A tryptophan sits in a loop of this HybE-family hydrogenase assembly chaperone from Marinobacterium, at a site shared with two methionines and a helix carrying a tyrosine and an arginine. The binder is a 117-residue nanobody, numbered straight along its chain rather than by an antibody scheme. Every structure and every effect on binding here is computed, not measured.

The target sequence: MTEQDSAAEILQVYREATARMAGLPMYNPALEPAMFGWQQLDGAQVGILILPWCLNLVWRPDESGLMPPKGESCVLSLASGEYEGIVAYNESVGHYGSASLLSDTRGLQSQADAQSLAAEIAALIFTAPQPSTDKDSAAPDAAAQAENPRRRELFRRMLGASQGK

The starting nanobody: QVQLQESGGGLVQAGGSLRLSCAASGSVSGIIQMGWYRQAPGKQRELVAVIVNTTPIYADSVKGRFTISRDNAKNTVYLQMDSLRPEDTAVYYCNAVPEDDGYNVYWGQGTQVTVSS

Predicted structure:
Amino acid sequence: MTEQDSAAEILQVYREATARMAGLPMYNPALEPAMFGWQQLDGAQVGILILPWCLNLVWRPDESGLMPPKGESCVLSLASGEYEGIVAYNESVGHYGSASLLSDTRGLQSQADAQSLAAEIAALIFTAPQPSTDKDSAAPDAAAQAENPRRRELFRRMLGASQGK
Amino acid sequence: QVQLQESGGGLVQAGGSLRLSCAASGSVSGIIQMGWYRQAPGKQRELVAVIVNTTPIYADSVKGRFTISRDNAKNTVYLQMDSLRPEDTAVYYCNAVPEDDGYNVYWGQGTQVTVSS
């Protein structure tokens, strides 16, 4: 799978998965599969996959044959840092990477809530840690990433994910 | 591919206990759900108990009587069934959902649980 419409192919895998997952306890019926922020970056296409049971960062390298075998670790390097995931495989898509962003969606009450969360995550992972502001050019600072408490808190919440218990 | 092997079923008197086990083998990285469903003759398969990541979820009909647990090192899920009733009689199927193949849903072959009154 090397075409520019990989997002549609990936989404179809998970739309088909919806039939298997509907009625399972992790399934949030207020959500539906959607891809947020799908874009071509250096060496890979990347986006945020919204599912009724999770939000994942997914990526498909331009040379997917170089990925490790299915089930092994893989890493995506973005402007915001490195993201460790697992290699997934589907016959229609080939090998692709998947990293967990949110493992329990049952606290999201609507597709709009899921889309809003995905937009917040995208702002953190697809941009430099310091959002564009003219002040940055006057005093570059190694701690600029820490100056956005909302962004840091969102990452802490997702990376250290508290499970609904 | 994930293969699931159940064990621990059998015949028990009402009020008794059984413990089911299910071991997963094959590509076991990234299994986000493991647990148990059951199917009585002439009925649809229904949820009994699953663990999603680390959170157990139970059908209302078994809460307080059944306890699910998971040993991640062995990729094994257990169902402790206490205070069994004749209506718990069914084939119990192990279930696993890995994320690394698009959330395919895998099933074991099933183990019979029969509760005599």

At the outset, the binder's CDR3 loop runs from the target's Tyr14, Arg20 and Met21 across to Lys70 and Tyr89. CDR1, CDR2 and the framework lie against the target's loop of Leu24, Pro25 and Met26. Every change below is to the binder, and each variant is compared with the incumbent, the best design up to that point.

Do Asn53→Ala, Ile57→Val and Tyr103→Asn reduce the binder's predicted hold? Yes, sharply. In the starting design, Tyr103 rests against the target's Tyr14, Leu51 and Trp53 and hydrogen-bonds to Asn56 and Arg20. In CDR2, Asn53 bonds to the backbone of target Ser103, and Ile57 covers Pro25. All three replacements are smaller, so lost packing is plausible, but the variant has no reliable pose to inspect.

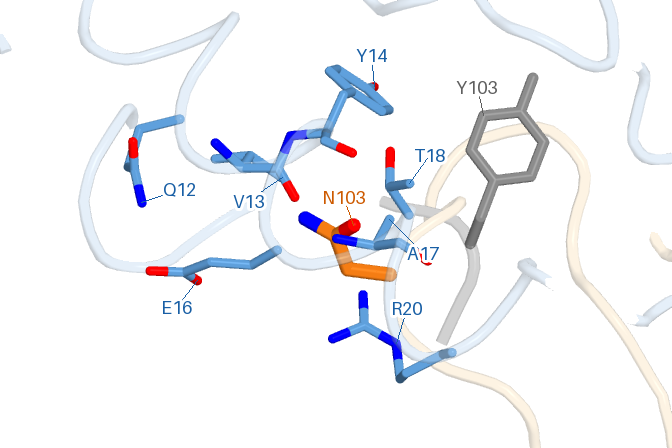
Tyr103→Asn laid onto the earlier pose, with the old side chain gray, the new one orange, and target residues including Tyr14, Ala17 and Arg20 blue. Dashes in these pictures mark polar contacts in a single prediction; a bond that most other predictions lack is treated as absent in the text.

Do Gly102→Tyr, Tyr103→Ile and Val105→Thr weaken or strengthen the modelled grip? They weaken it greatly. All three original residues meet the target's Arg20, the first two through their backbones and Val105 by packing. Adding bulk at the glycine while removing the neighboring ring may disrupt this stretch of CDR3, though no dependable complex emerges to confirm it.

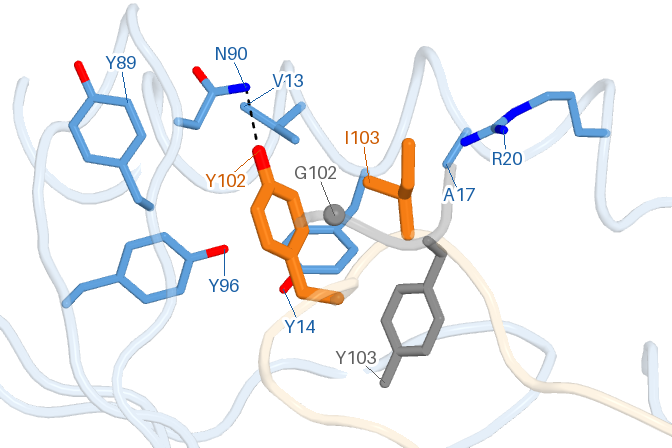
Tyr103→Ile and Gly102→Tyr near the target's Val13, Tyr14, Arg20 and Tyr89.

Would Gly30→Phe with Val105→Glu give a better binder? No, a worse one is predicted, and its placement is uncertain. Gly30 only grazes the target's Ile86, while Val105 leans on Arg20. Glutamate beside arginine sounds attractive, but a charge need not make up for lost nonpolar packing, and the bulky phenylalanine could equally be responsible.

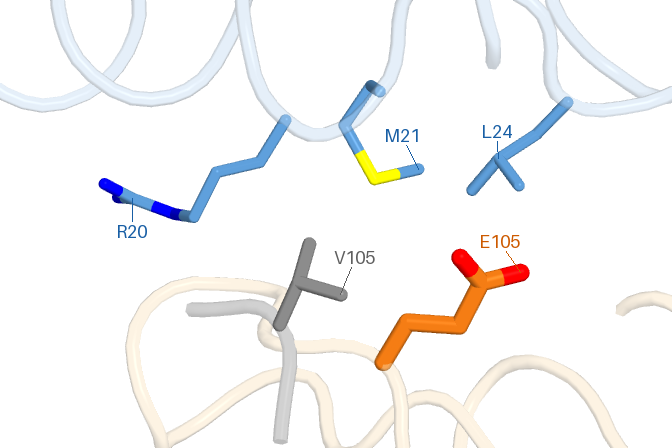
Val105→Glu beside the target's Arg20, Met21 and Leu24.

With Thr55→Glu and Pro98→Leu, is binding expected to be tighter or looser? Tighter. Thr55 hardly reaches the target's Arg106, whereas the longer, negatively charged glutamate forms a salt bridge with it. That may outweigh both the nearby like charge of target Asp104 and the contact that binder Asp100 loses with Gly71. Position 98 makes no consistent contact either way, although removing proline could alter the loop. Both changes carry forward.

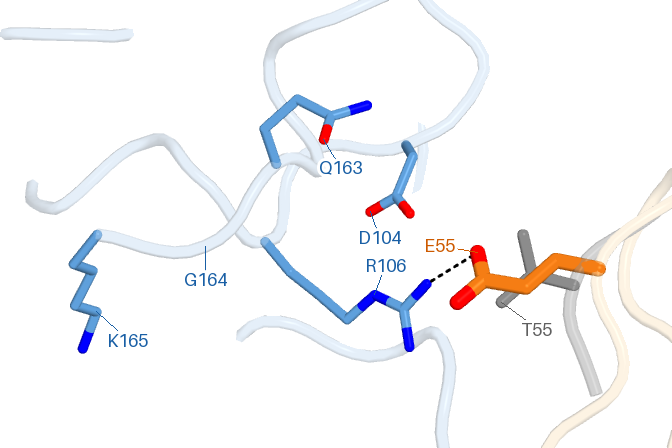
Thr55→Glu with the target's Asp104 and Arg106.

Do Ser29→Asn and Tyr103→Ile reduce the new incumbent's hold? Yes, the computed hold is reduced, and the pose becomes unreliable. Ser29 had hydrogen-bonded to the backbone of target Gly71, and Tyr103 had packed among Tyr14, Met21, Leu51 and Trp53. Isoleucine is hydrophobic too, but may be a poor substitute for a flat ring.

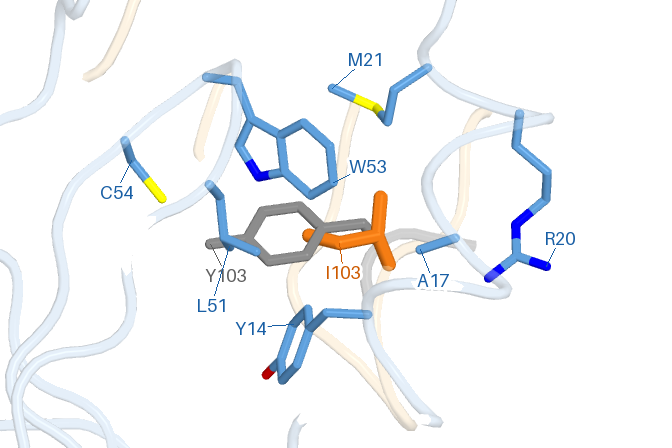
Tyr103→Ile among the target's Tyr14, Met21, Leu51 and Trp53.

What do Glu99→Trp, Asp101→Val, Tyr103→Trp and Asn104→Glu do to the grip? They weaken it severely in the prediction, leaving no trustworthy pose. Glu99 and Asp101 make only light contact in the incumbent, while Asn104 hydrogen-bonds to the target's Arg20. Two tryptophans may crowd the site, so keeping a ring at binder position 103 is no guarantee.

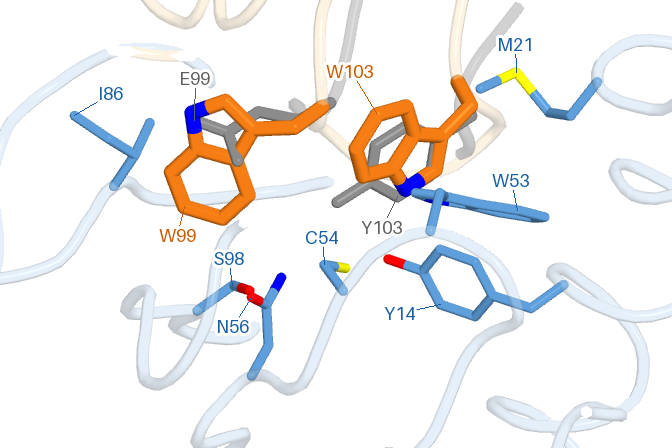
Tyr103→Trp and Glu99→Trp near the target's Tyr14, Trp53 and Ile86.

Would Ile57→Thr and Tyr103→Asp make a better binder? No, a much worse one by the model's reckoning. Both put polar groups where the binder had covered nonpolar surface, at the target's Pro25 and in the pocket around Trp53. Taking a carboxylate out of water is generally costly, but without a credible pose that remains an inference.

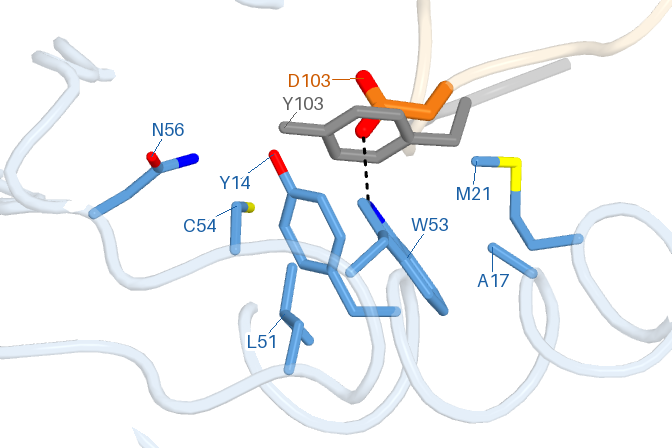
Tyr103→Asp near the target's Tyr14, Met21, Leu51 and Trp53.

Does a variant with Asn53→Leu and Glu55→Leu bind more tightly or more loosely? Far more loosely, the prediction says, with no settled placement. Asn53 now only brushes the target's Ser103, but Glu55 pairs with Arg106. Leucine can form neither a salt bridge nor a side-chain hydrogen bond, so two of them probably suit this polar edge poorly.

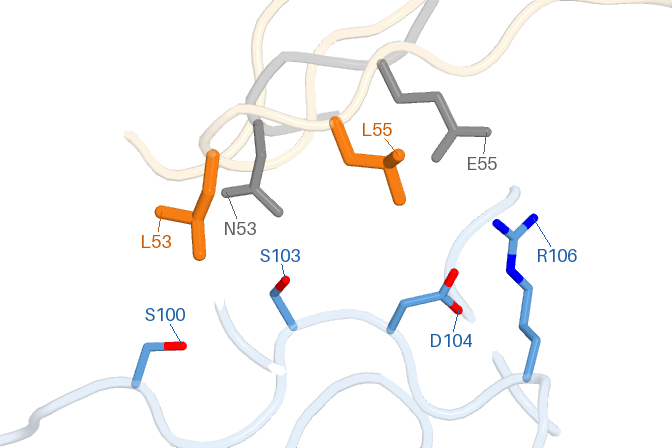
Glu55→Leu and Asn53→Leu facing the target's Ser103, Asp104 and Arg106.

Do Ser29→Asp, Ile57→Leu and Asp101→Tyr loosen the modelled hold? Yes, greatly. The original residues bond to the target's Gly71 backbone, cover Pro25 and sit lightly by Lys70 and Tyr89, respectively. Aspartate cannot donate a hydrogen bond as serine does, and tyrosine removes a negative charge near the lysine. With the new pose unresolved, the blame cannot be divided.

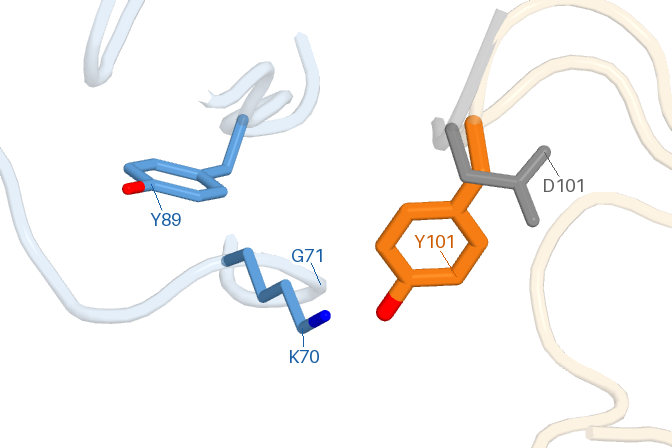
Asp101→Tyr beside the target's Lys70, Gly71 and Tyr89.

Is the grip weakened or strengthened by Gln33→Val, Asp100→Asn and Gly102→Val? It is predicted to be much weaker, and no convincing complex forms. Gln33 had packed against the target's Met26, while the backbones of Asp100 and Gly102 had bonded to Tyr89 and Arg20. Backbone bonds can survive substitution, so the old contacts alone do not explain the drop.

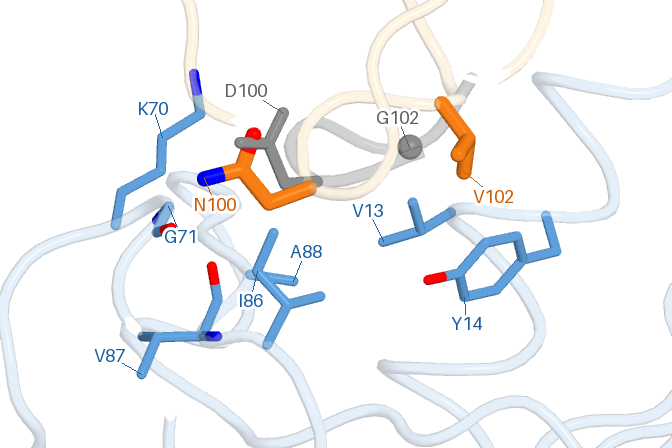
Asp100→Asn and Gly102→Val laid onto the earlier pose, near the target's Val13, Tyr14, Lys70 and Ala88.

Would Val97→Ile and Tyr103→Lys improve on the incumbent? No, the expected result is a far worse binder, with no firm pose. Val97 sits against the target's Met21, and isoleucine adds just one carbon. Lysine is the more drastic change, bringing a positive charge to the largely nonpolar pocket that held the tyrosine.

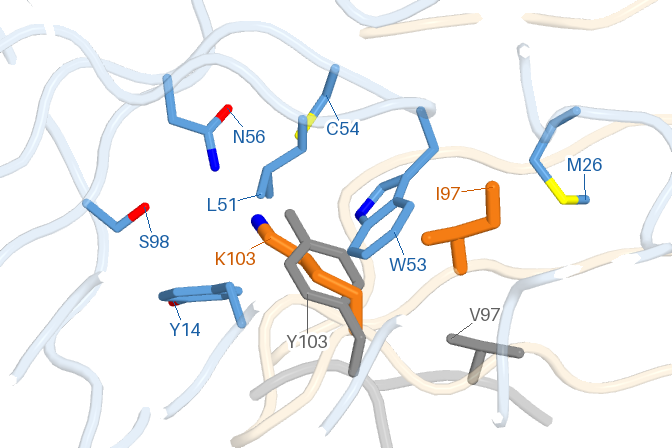
Tyr103→Lys and Val97→Ile near the target's Tyr14, Met26, Leu51 and Trp53.

Do Gly30→Ile and Ile32→Tyr make binding tighter or looser? Much tighter, as modelled. Ile30 packs against the target's Ile86, which glycine scarcely reached. Ile32 had rested on Met26, but the longer tyrosine reaches Met21 and Trp53, bringing a second binder ring to that nonpolar patch. Binder Ile57 picks up Met26, while Gln33 leaves it, Leu47 leaves Pro25, and Tyr103 loses its bond to Asn56. The new packing apparently outweighs those losses, and this variant becomes the incumbent.

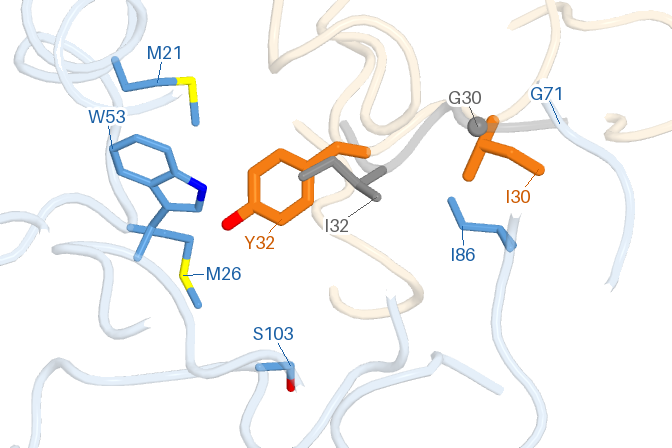
Ile32→Tyr and Gly30→Ile with the target's Met21, Met26, Trp53 and Ile86.

Do Ile30→Gly, Asp100→Thr, Gly102→Pro and Asn104→Ala reduce the hold? No, the predicted hold becomes firmer. Pro102 keeps the backbone bond to the target's Arg20 and adds packing against Val13, Tyr14 and Asn90, perhaps stiffening the loop as well. Thr100 keeps the backbone bond to Tyr89 and meets Ile86 as binder residues 30 and 99 withdraw from it. Asp101 regains its starting salt bridge with Lys70, while Ala104 gives up a bond to Arg20. All four changes are kept, so Ile30 is dispensable in this company.

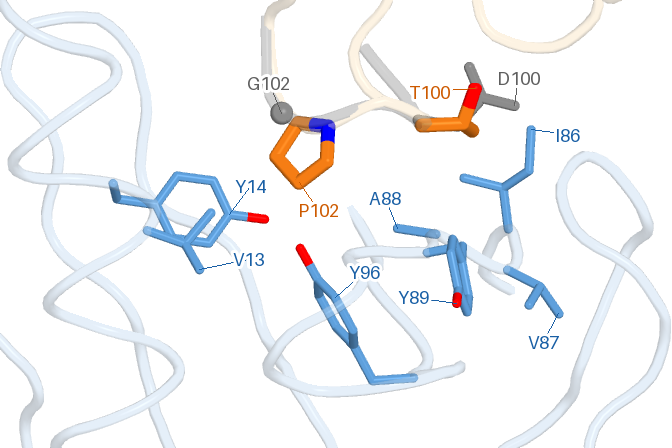
Asp100→Thr and Gly102→Pro against the target's Val13, Tyr14, Ile86 and Tyr89.

Do Val52→Ile, Leu98→Thr, Pro102→Gly and Tyr103→Asp weaken or strengthen the computed grip? They weaken it, though a pose survives. Glycine merely skims the surface that proline covered. Asp103 hydrogen-bonds to the target's Trp53 but loses Met21, while binder Tyr32 slips off both and Glu55 loses its salt bridge. Position 52 stays on Met26, and position 98 stays out of steady contact. Extra packing at Leu24 and Pro25 seems insufficient to offset the thinner core.

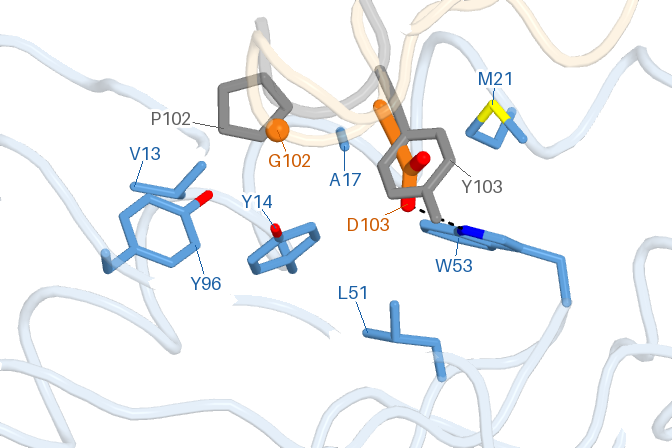
Tyr103→Asp and Pro102→Gly near the target's Val13, Tyr14, Met21 and Trp53.

Would Gln33→Thr, Val52→Ile and Tyr103→Phe give a better binder? Yes, a better one is predicted. Phenylalanine keeps the ring's contacts and adds the target's Leu51 and Cys54. Tyrosine's hydroxyl had already lost its bond to Asn56, so shedding it may let the ring settle in. Thr33 packs against Met26, where glutamine only brushed the loop, and position 52 shifts from Met26 to target Ser103 and Asp104. Binder Tyr32 adds Met26 and hydrogen-bonds to the backbones of Trp53 and Ser103. Ile57 leaves Met26, and Glu55 loses both its salt bridge and its like-charge neighbor. The three changes carry forward together.

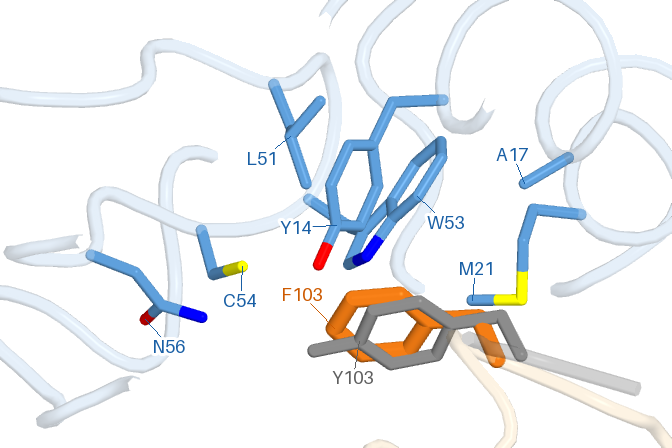
Tyr103→Phe among the target's Tyr14, Met21, Leu51, Trp53 and Cys54.

With Gly30→Lys, Tyr32→Lys, Ile52→Leu and Thr100→Val, is binding tighter or looser? Much looser, according to the model. Lys32 only grazes the target's Cys54 and Ser103, forfeiting the tyrosine's packing and backbone bonds, and binder Phe103 loses Cys54. Lys30 finds no lasting partner. Val100 keeps threonine's contacts and adds Val87, while Leu52 trades Ser103 for Met26, which Ile57 also regains. The missing ring is the likeliest cause, though it is not tested alone.

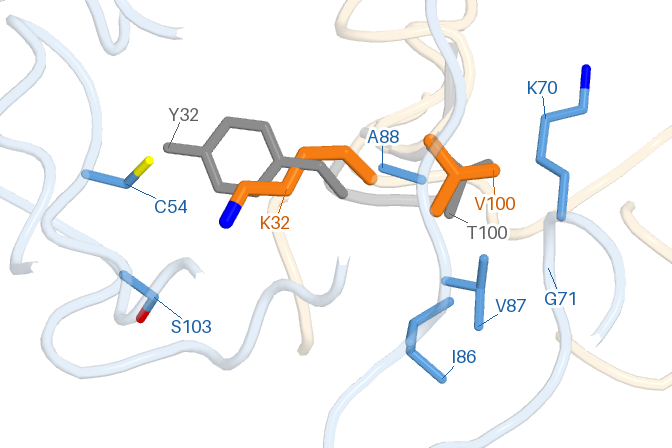
Thr100→Val and Tyr32→Lys near the target's Cys54, Lys70, Ile86 and Ser103.

The best design overall is therefore the variant that introduced Phe103. Relative to the start, it carries Ile32→Tyr, Gln33→Thr, Val52→Ile, Thr55→Glu, Pro98→Leu, Asp100→Thr, Gly102→Pro, Tyr103→Phe and Asn104→Ala. Its modelled interface is confident, and its predicted binding is far better.

Its sequence: QVQLQESGGGLVQAGGSLRLSCAASGSVSGIYTMGWYRQAPGKQRELVAVIINTEPIYADSVKGRFTISRDNAKNTVYLQMDSLRPEDTAVYYCNAVLETDPFAVYWGQGTQVTVSS

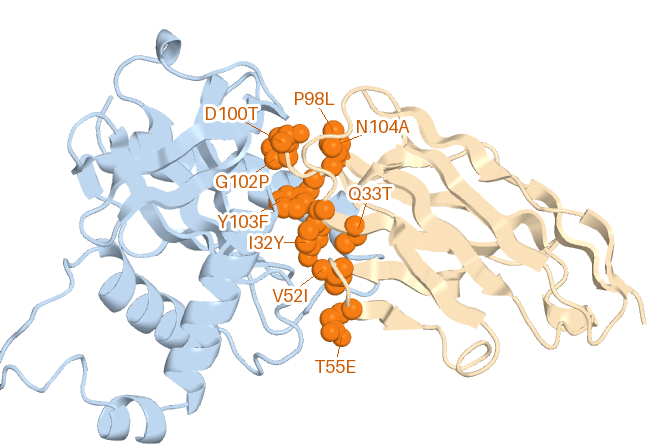
The final complex, with the target pale blue, the binder pale orange, and side chains that differ from the start as orange spheres.

No change was tested singly, so the lessons rest on combinations and contacts. Above all, the predictions favor two binder rings around the target's Met21 and Trp53: phenylalanine or tyrosine at 103, and tyrosine at 32, where it can also bond to target backbone. They favor proline at binder position 102 against the target's helix, and threonine at 100 beside Ile86, with backbone bonds to Arg20 and Tyr89 intact.

Around that core, the favored binder keeps Asp101 by the target's Lys70, Thr33 on Met26, and nonpolar residues at 47, 50 and 57 over Pro25, at 97 on Met21 and at 105 on Arg20. Its positions 53 and 55 stay polar, although the salt bridge to Arg106 appears optional. The predictions disfavor variants with charged or other nonaromatic side chains at 103, lysine at 32, paired tryptophans in CDR3, or leucines at both 53 and 55 on the polar edge.